# Fitting a nanobody to tRNA pseudouridine synthase A

The starting design is a nanobody that rests against a patch of helices and loops on its target, tRNA pseudouridine synthase A.

Target: MRAFRIAYDGTGFRGFQRQPHGETVENALFEALSSLGVAFEDGRPPGYAAAGRTDAGVSARAQTVAFEAPAWLLPRALNGELPASVRAWAAADVGDAFHATHDATARAYRYFLYAPEPSADTTRARAACARLSGSHDFHNFTPDDRGTERTLSMRLRRQGPFLVVDCRAGGFARQLVRRLVAAVAAVARGERPLSFLGRALDDDPLSGADGIAAAPPEPLLLADVVYPGVEFTVDDRAAESARTVFATRRRQRLADARVAGALSPPE

Starting nanobody: QVQLQESGGGLVQPGGSLRLSCAASGSVSGILVQGWYRQPPGKQREWVATINIEGNIRYADSVKGRFAISRDNAKNTVYLQMNDLKPEDTAVYYCNALVDDERSWGQGTQVTVSS

Folding the sequences together gives this model.
Amino acid sequence: MRAFRIAYDGTGFRGFQRQPHGETVENALFEALSSLGVAFEDGRPPGYAAAGRTDAGVSARAQTVAFEAPAWLLPRALNGELPASVRAWAAADVGDAFHATHDATARAYRYFLYAPEPSADTTRARAACARLSGSHDFHNFTPDDRGTERTLSMRLRRQGPFLVVDCRAGGFARQLVRRLVAAVAAVARGERPLSFLGRALDDDPLSGADGIAAAPPEPLLLADVVYPGVEFTVDDRAAESARTVFATRRRQRLADARVAGALSPPE
Amino acid sequence: QVQLQESGGGLVQPGGSLRLSCAASGSVSGILVQGWYRQPPGKQREWVATINIEGNIRYADSVKGRFAISRDNAKNTVYLQMNDLKPEDTAVYYCNALVDDERSWGQGTQVTVSS
């Protein structure tokens, strides 16, 4: 049994989880494993599990998958068959009872929220994060209708026009992080009072105009998944490939942002 | 650095057979995976068959039962036996080898299945 760290730019994918339409990260992973001659049982590698799903458009730095991998299958060999937007970069040998979903003790997300001052108030955003942190029933922050109790932490810091929001928990209900960020954004921008969060965390369902829609998925990153006692070894060649691919994408998007800014007519 | 040379393509009638060969030269001791891909007219290149360093073999569903990949390690040559050929098998066939994260490709050989 071996676990792999997978990074991906999710903007070109319809989520992580394999689907019949084939446009997901897991589809790309399974196609790569097939073309590498890895054995499949019941349509997957033996013992296969993933740390979690990410929504359409959501990226990851440390998505984790585990399966019974042949000894020659290093992260660099996976990258030889993966599309450029999906990069394996580290691996660990794990016991046969290891489960990538259930053995994770924490998942950490980061959201790059565009929220420039003065239109967005950093002090109000911190207060919102503080109010949402802790143990709550997040039933108003997810389409899930059960298993909505979570203990989580939310923190933020300002980086220029962005509020960088970090959210950590043992696990998350569907869209939970994106809806938490939407609520933080609404409070920061003065669209909702801080007391709204008390109502959102209350037993009563929000309805109509009070409902909380999910923030856009593209600024969201699965930054880490924590496995106590597992030591991931970085594959230097695989990590260099990941660094090169994502540095190139970063430069392209910086140029795209400048072009988009220049398209605005003069004031 | 692995160099690959395909041979054995040609024109064949539906239901016929062809055997493709792929000779590998250069730094062949590092090869982890060898296989065949094909590019049908006006379509993207698609995977056909794989044989890896452990000798494990996989096929695309569209060719399973009709195509057979094999390897002669003494000659550093991989073969693709193509039986019961159909018009939709018409494509340029490429052999491929993986060393670390780098794929080497042959020049391709044309297979045309028509009456």

Every structure and every effect on binding here comes from computation, not experiment. Numbering is sequential along each chain, with no antibody scheme.

The binder's Leu32 and Val33 (CDR1) and Asn52, Ile53 and Glu54 (CDR2) gather around target Trp72. Binder Trp47, Thr50, Asn52 and Arg58 line the target stretch from Ser34 to Phe40. CDR3 forms salt bridges with target Arg76, Arg237 and Glu81, and the binder's framework Tyr37 hydrogen-bonds to that same glutamate.

## Serine in place of Arg58

If the binder carried serine at this CDR2 position, would binding get stronger? Yes, it is predicted to. Arginine lies against target Ser34, Gly37 and Phe40 and hydrogen-bonds to the Val38 backbone, whereas serine only grazes this stretch. Lost contacts do not explain the gain, but this variant becomes the running best.

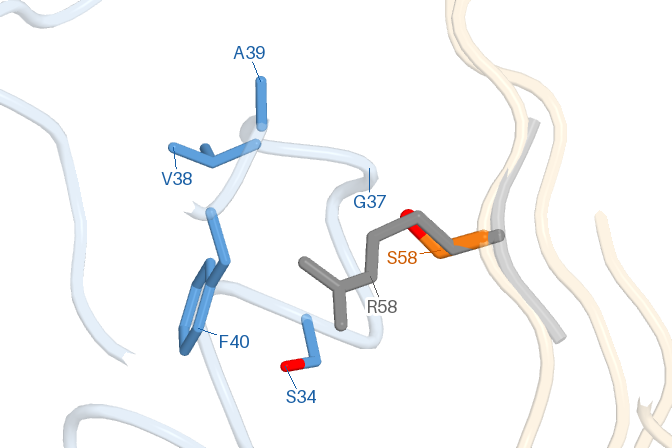
Serine (orange) in place of Arg58 (gray), with target Ser34, Gly37, Val38 and Phe40 (blue). Dashes in these pictures mark polar contacts in a single prediction; the discussion ignores those that don't recur across predictions.

## Glutamine in place of Thr50, valine in place of Leu98

Is complex formation favoured or disfavoured by this pair? Strongly disfavoured in the prediction, which finds no reliable placement. Thr50 nestles against target Ser35 and Leu36, bonding to the Ser35 backbone, while Leu98 in CDR3 covers target Gly80. Glutamine may be too long, or valine too short.

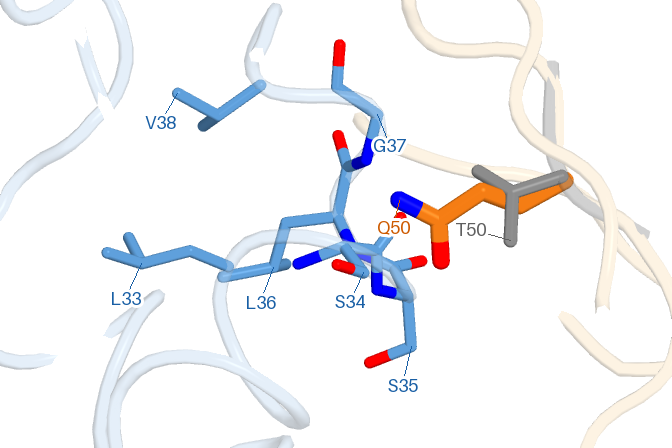
Glutamine in place of Thr50, overlaid on the earlier pose beside target Leu33 through Val38.

## Leucine in place of Ser58

After this mutation, does the nanobody bind more or less avidly? Far less avidly, the modelling suggests. Serine's light touch on target Ser34, Gly37 and Val38 gives way to no dependable pose. A branched, greasy side chain probably sits badly beside exposed backbone to which it cannot hydrogen-bond.

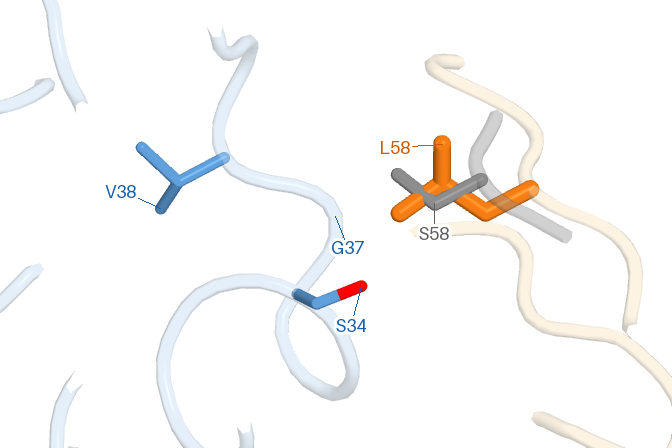
Leucine in place of Ser58, near target Ser34, Gly37 and Val38.

## Histidine in place of Asn52, tyrosine in place of Glu54

Would these two rings in CDR2 strengthen binding? No, predicted binding weakens sharply, and the pose becomes uncertain. In the running best, Asn52 hydrogen-bonds to the backbone of target Leu36 and Gly37, Glu54 hydrogen-bonds to target Trp72, and both lean on that tryptophan. Either ring could disturb this close fit.

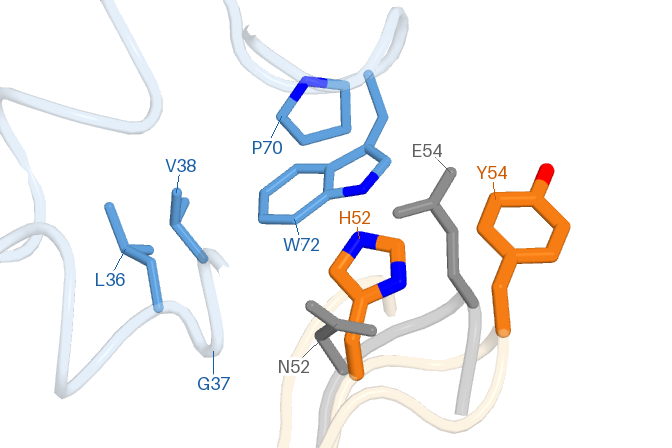
Histidine and tyrosine in place of Asn52 and Glu54, overlaid on the earlier pose with target Leu36, Gly37 and Trp72.

## Isoleucine in place of Asn52, threonine in place of Glu102

Do these mutations favour or disfavour the complex? They heavily disfavour it, as computed, leaving no trustworthy pose. Isoleucine's side chain cannot replace asparagine's hydrogen bonds to the target backbone, and threonine cannot keep the CDR3 salt bridge to target Arg237. This variant alone cannot separate the two losses.

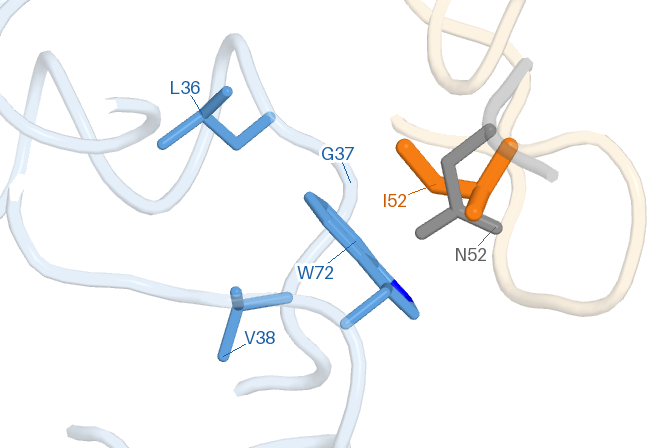
Isoleucine in place of Asn52, overlaid on the earlier pose with target Leu36, Gly37, Val38 and Trp72.

## Tyrosine in place of Asn96, leucine in place of Arg103

With these CDR3 mutations, is binding more or less avid? Less avid, by prediction. Asn96 originally brushes target Glu81, and Arg103 forms a salt bridge with it. Now the binder sits differently: tyrosine finds no lasting partner, and leucine skims target Thr123 and Ala127. The charge pair may help orient the binder, though either mutation could cause the shift.

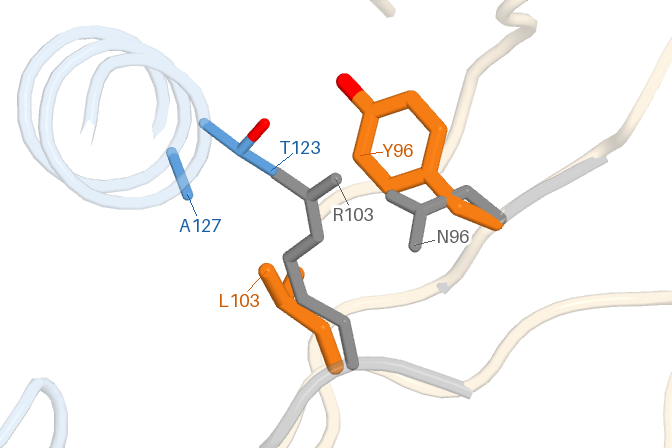
Leucine and tyrosine in place of Arg103 and Asn96, with target Thr123 and Ala127 and the old binder overlaid on the new pose.

## Histidine in place of Ile53, tryptophan in place of Asp101

Would a binder carrying both hold on more strongly? No, it is expected to bind more weakly. Histidine still meets target Trp72, while tryptophan lies on target Leu74 and Arg76 without aspartate's salt bridge to Arg237. Binder Ser58 gains contact with target Ser34, but Asn52 loses its hold on target Leu36 and Trp72, and Glu54 its hydrogen bond. That loosening of CDR2 may account for the decline.

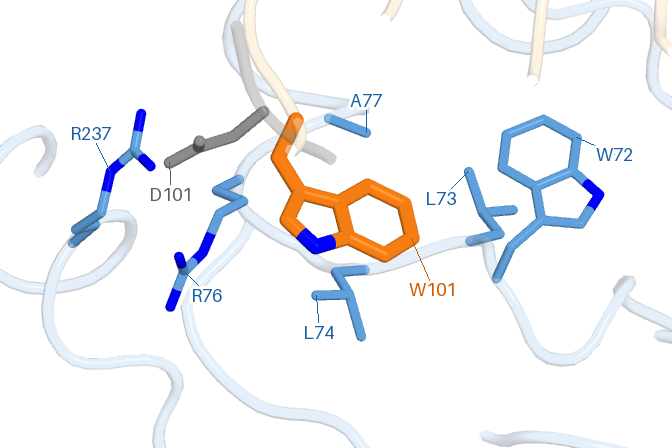
Tryptophan in place of Asp101, with target Leu74, Arg76 and Arg237 and the old binder overlaid on the new pose.

## Alanine in place of Asp101

Is complex formation favoured or disfavoured by alanine here? Neither; the prediction stays about level. Alanine touches target Arg76 and Ala77 but gives up the bridge to Arg237, while packing shifts elsewhere. That salt bridge appears dispensable, though the running best keeps aspartate.

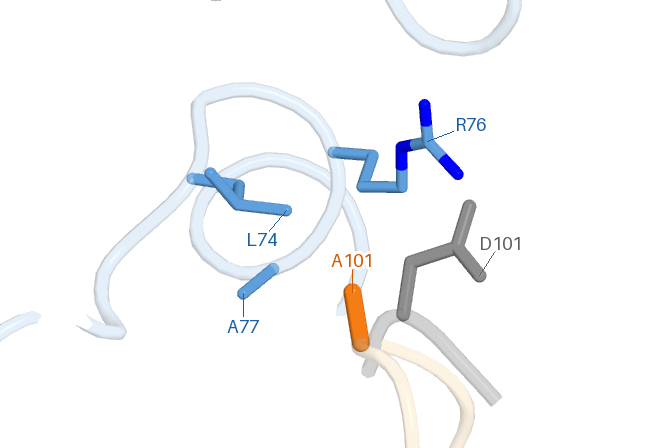
Alanine in place of Asp101, with target Leu74, Arg76 and Ala77 and the old binder overlaid on the new pose.

## Threonine in place of Glu102

After this mutation alone, does the nanobody bind more or less avidly? Apparently neither; modelled binding looks much the same, and the mutation is not kept. The salt bridge to target Arg237 fades to a faint touch at little cost. This points to isoleucine at binder position 52 as the main trouble in the earlier pair.

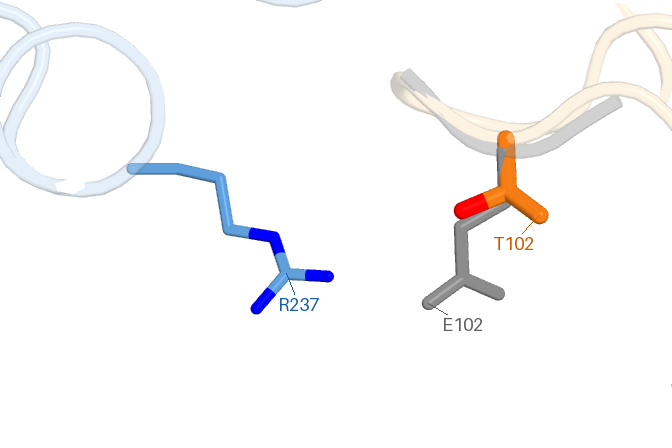
Threonine in place of Glu102, beside target Arg237.

## Lysine in place of Arg103

If the binder carried lysine here, would binding strengthen? Yes, greatly, according to the prediction. Both side chains rest against target Glu81 and form a salt bridge with it, so the contacts leave the gain unexplained. Perhaps lysine's compact charged tip fits more easily. Lys103 joins Ser58 in the running best.

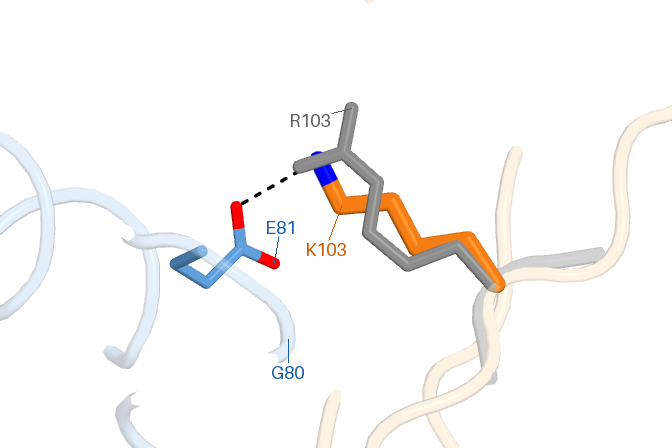
Lysine in place of Arg103, beside target Gly80 and Glu81.

## Serine in place of Leu32, valine in place of Ile53

Is the complex favoured or disfavoured by these smaller side chains? Strongly disfavoured in the model, with no convincing pose. Both original residues press on target Trp72. Trimming them probably strips hydrophobic cover from its broad ring, although their separate shares are unknown.

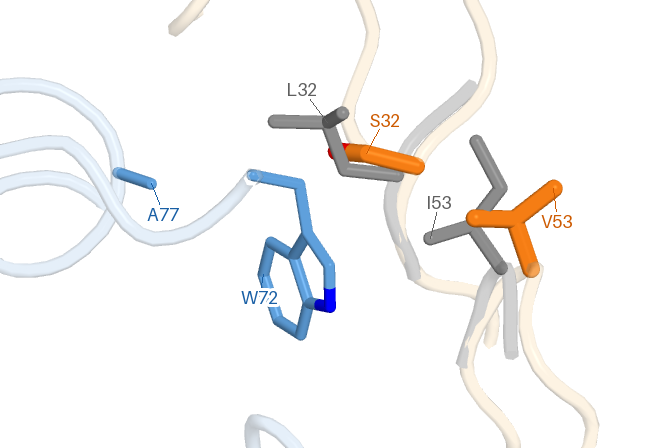
Serine and valine in place of Leu32 and Ile53, overlaid on the earlier pose with target Trp72 and Ala77.

## Asparagine in place of Ser58, tyrosine in place of Asp101

After these mutations, is the target bound more or less avidly? More avidly, the prediction suggests, and both enter the running best. Asparagine hydrogen-bonds to the backbone of target Ser34 and Val38, which serine merely brushes. Tyrosine spreads over target Leu74, Arg76 and Ala77, bonds to the Trp72 backbone, and uses its own backbone to bond with Arg237. Together these gains seem to outweigh the salt bridges lost from binder Asp100 and Asp101.

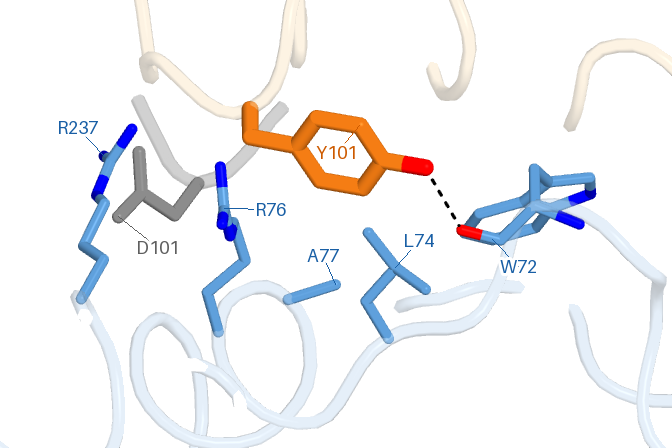
Tyrosine in place of Asp101, with target Trp72, Leu74, Arg76, Ala77 and Arg237 and the old binder overlaid on the new pose.

## Valine in place of Tyr101

Would valine here make binding stronger? No, predicted binding weakens. Of tyrosine's target partners, valine keeps only Arg76, and binder Glu102 also loses its salt bridge. Tyrosine's reach and hydroxyl therefore seem to contribute something a small hydrophobic group cannot.

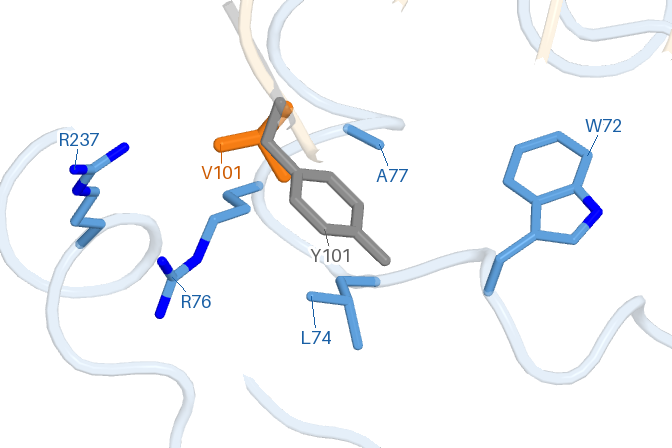
Valine in place of Tyr101, with target Trp72, Leu74, Arg76, Ala77 and Arg237.

## Lysine in place of Glu102

Does this charge reversal favour or disfavour the complex? Neither; computed binding is about the same, and glutamate stays. Lysine gives up the salt bridge and scarcely reaches target Arg237. As with threonine, that pairing seems to add little.

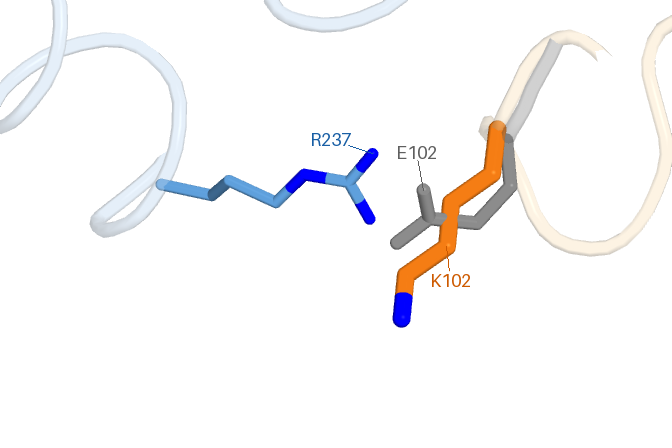
Lysine in place of Glu102, beside target Arg237.

## The resulting design and what the target wants

The best design overall carries asparagine in place of Arg58, tyrosine in place of Asp101 and lysine in place of Arg103. Its interface is confidently modelled, and it is predicted to bind far better than the start.

Final nanobody: QVQLQESGGGLVQPGGSLRLSCAASGSVSGILVQGWYRQPPGKQREWVATINIEGNINYADSVKGRFAISRDNAKNTVYLQMNDLKPEDTAVYYCNALVDYEKSWGQGTQVTVSS

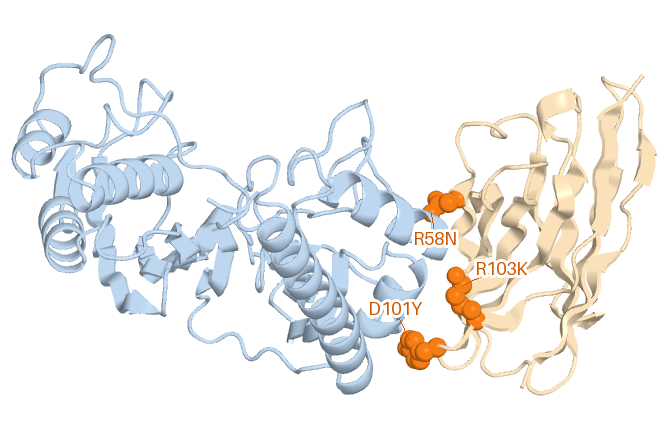
The final complex, with the target pale blue, the binder pale orange, and binder Asn58, Tyr101 and Lys103 as orange spheres.

Along the target backbone from Ser34 to Val38, the predictions favour compact polar side chains: binder Thr50, Asn52, and asparagine or serine at 58. Around target Trp72 they favour keeping hydrophobic Leu32 and Ile53, though the evidence for these, as for Thr50, comes from paired mutations. In CDR3 they favour tyrosine at 101, spanning target Leu74, Arg76 and Ala77, and lysine at 103, facing target Glu81.

They argue against greasy replacements at binder positions 52 and 58 and, less certainly, against enlarging CDR2 residues or removing the charge at 103. Either salt bridge to target Arg237, by contrast, can be given up at little predicted cost.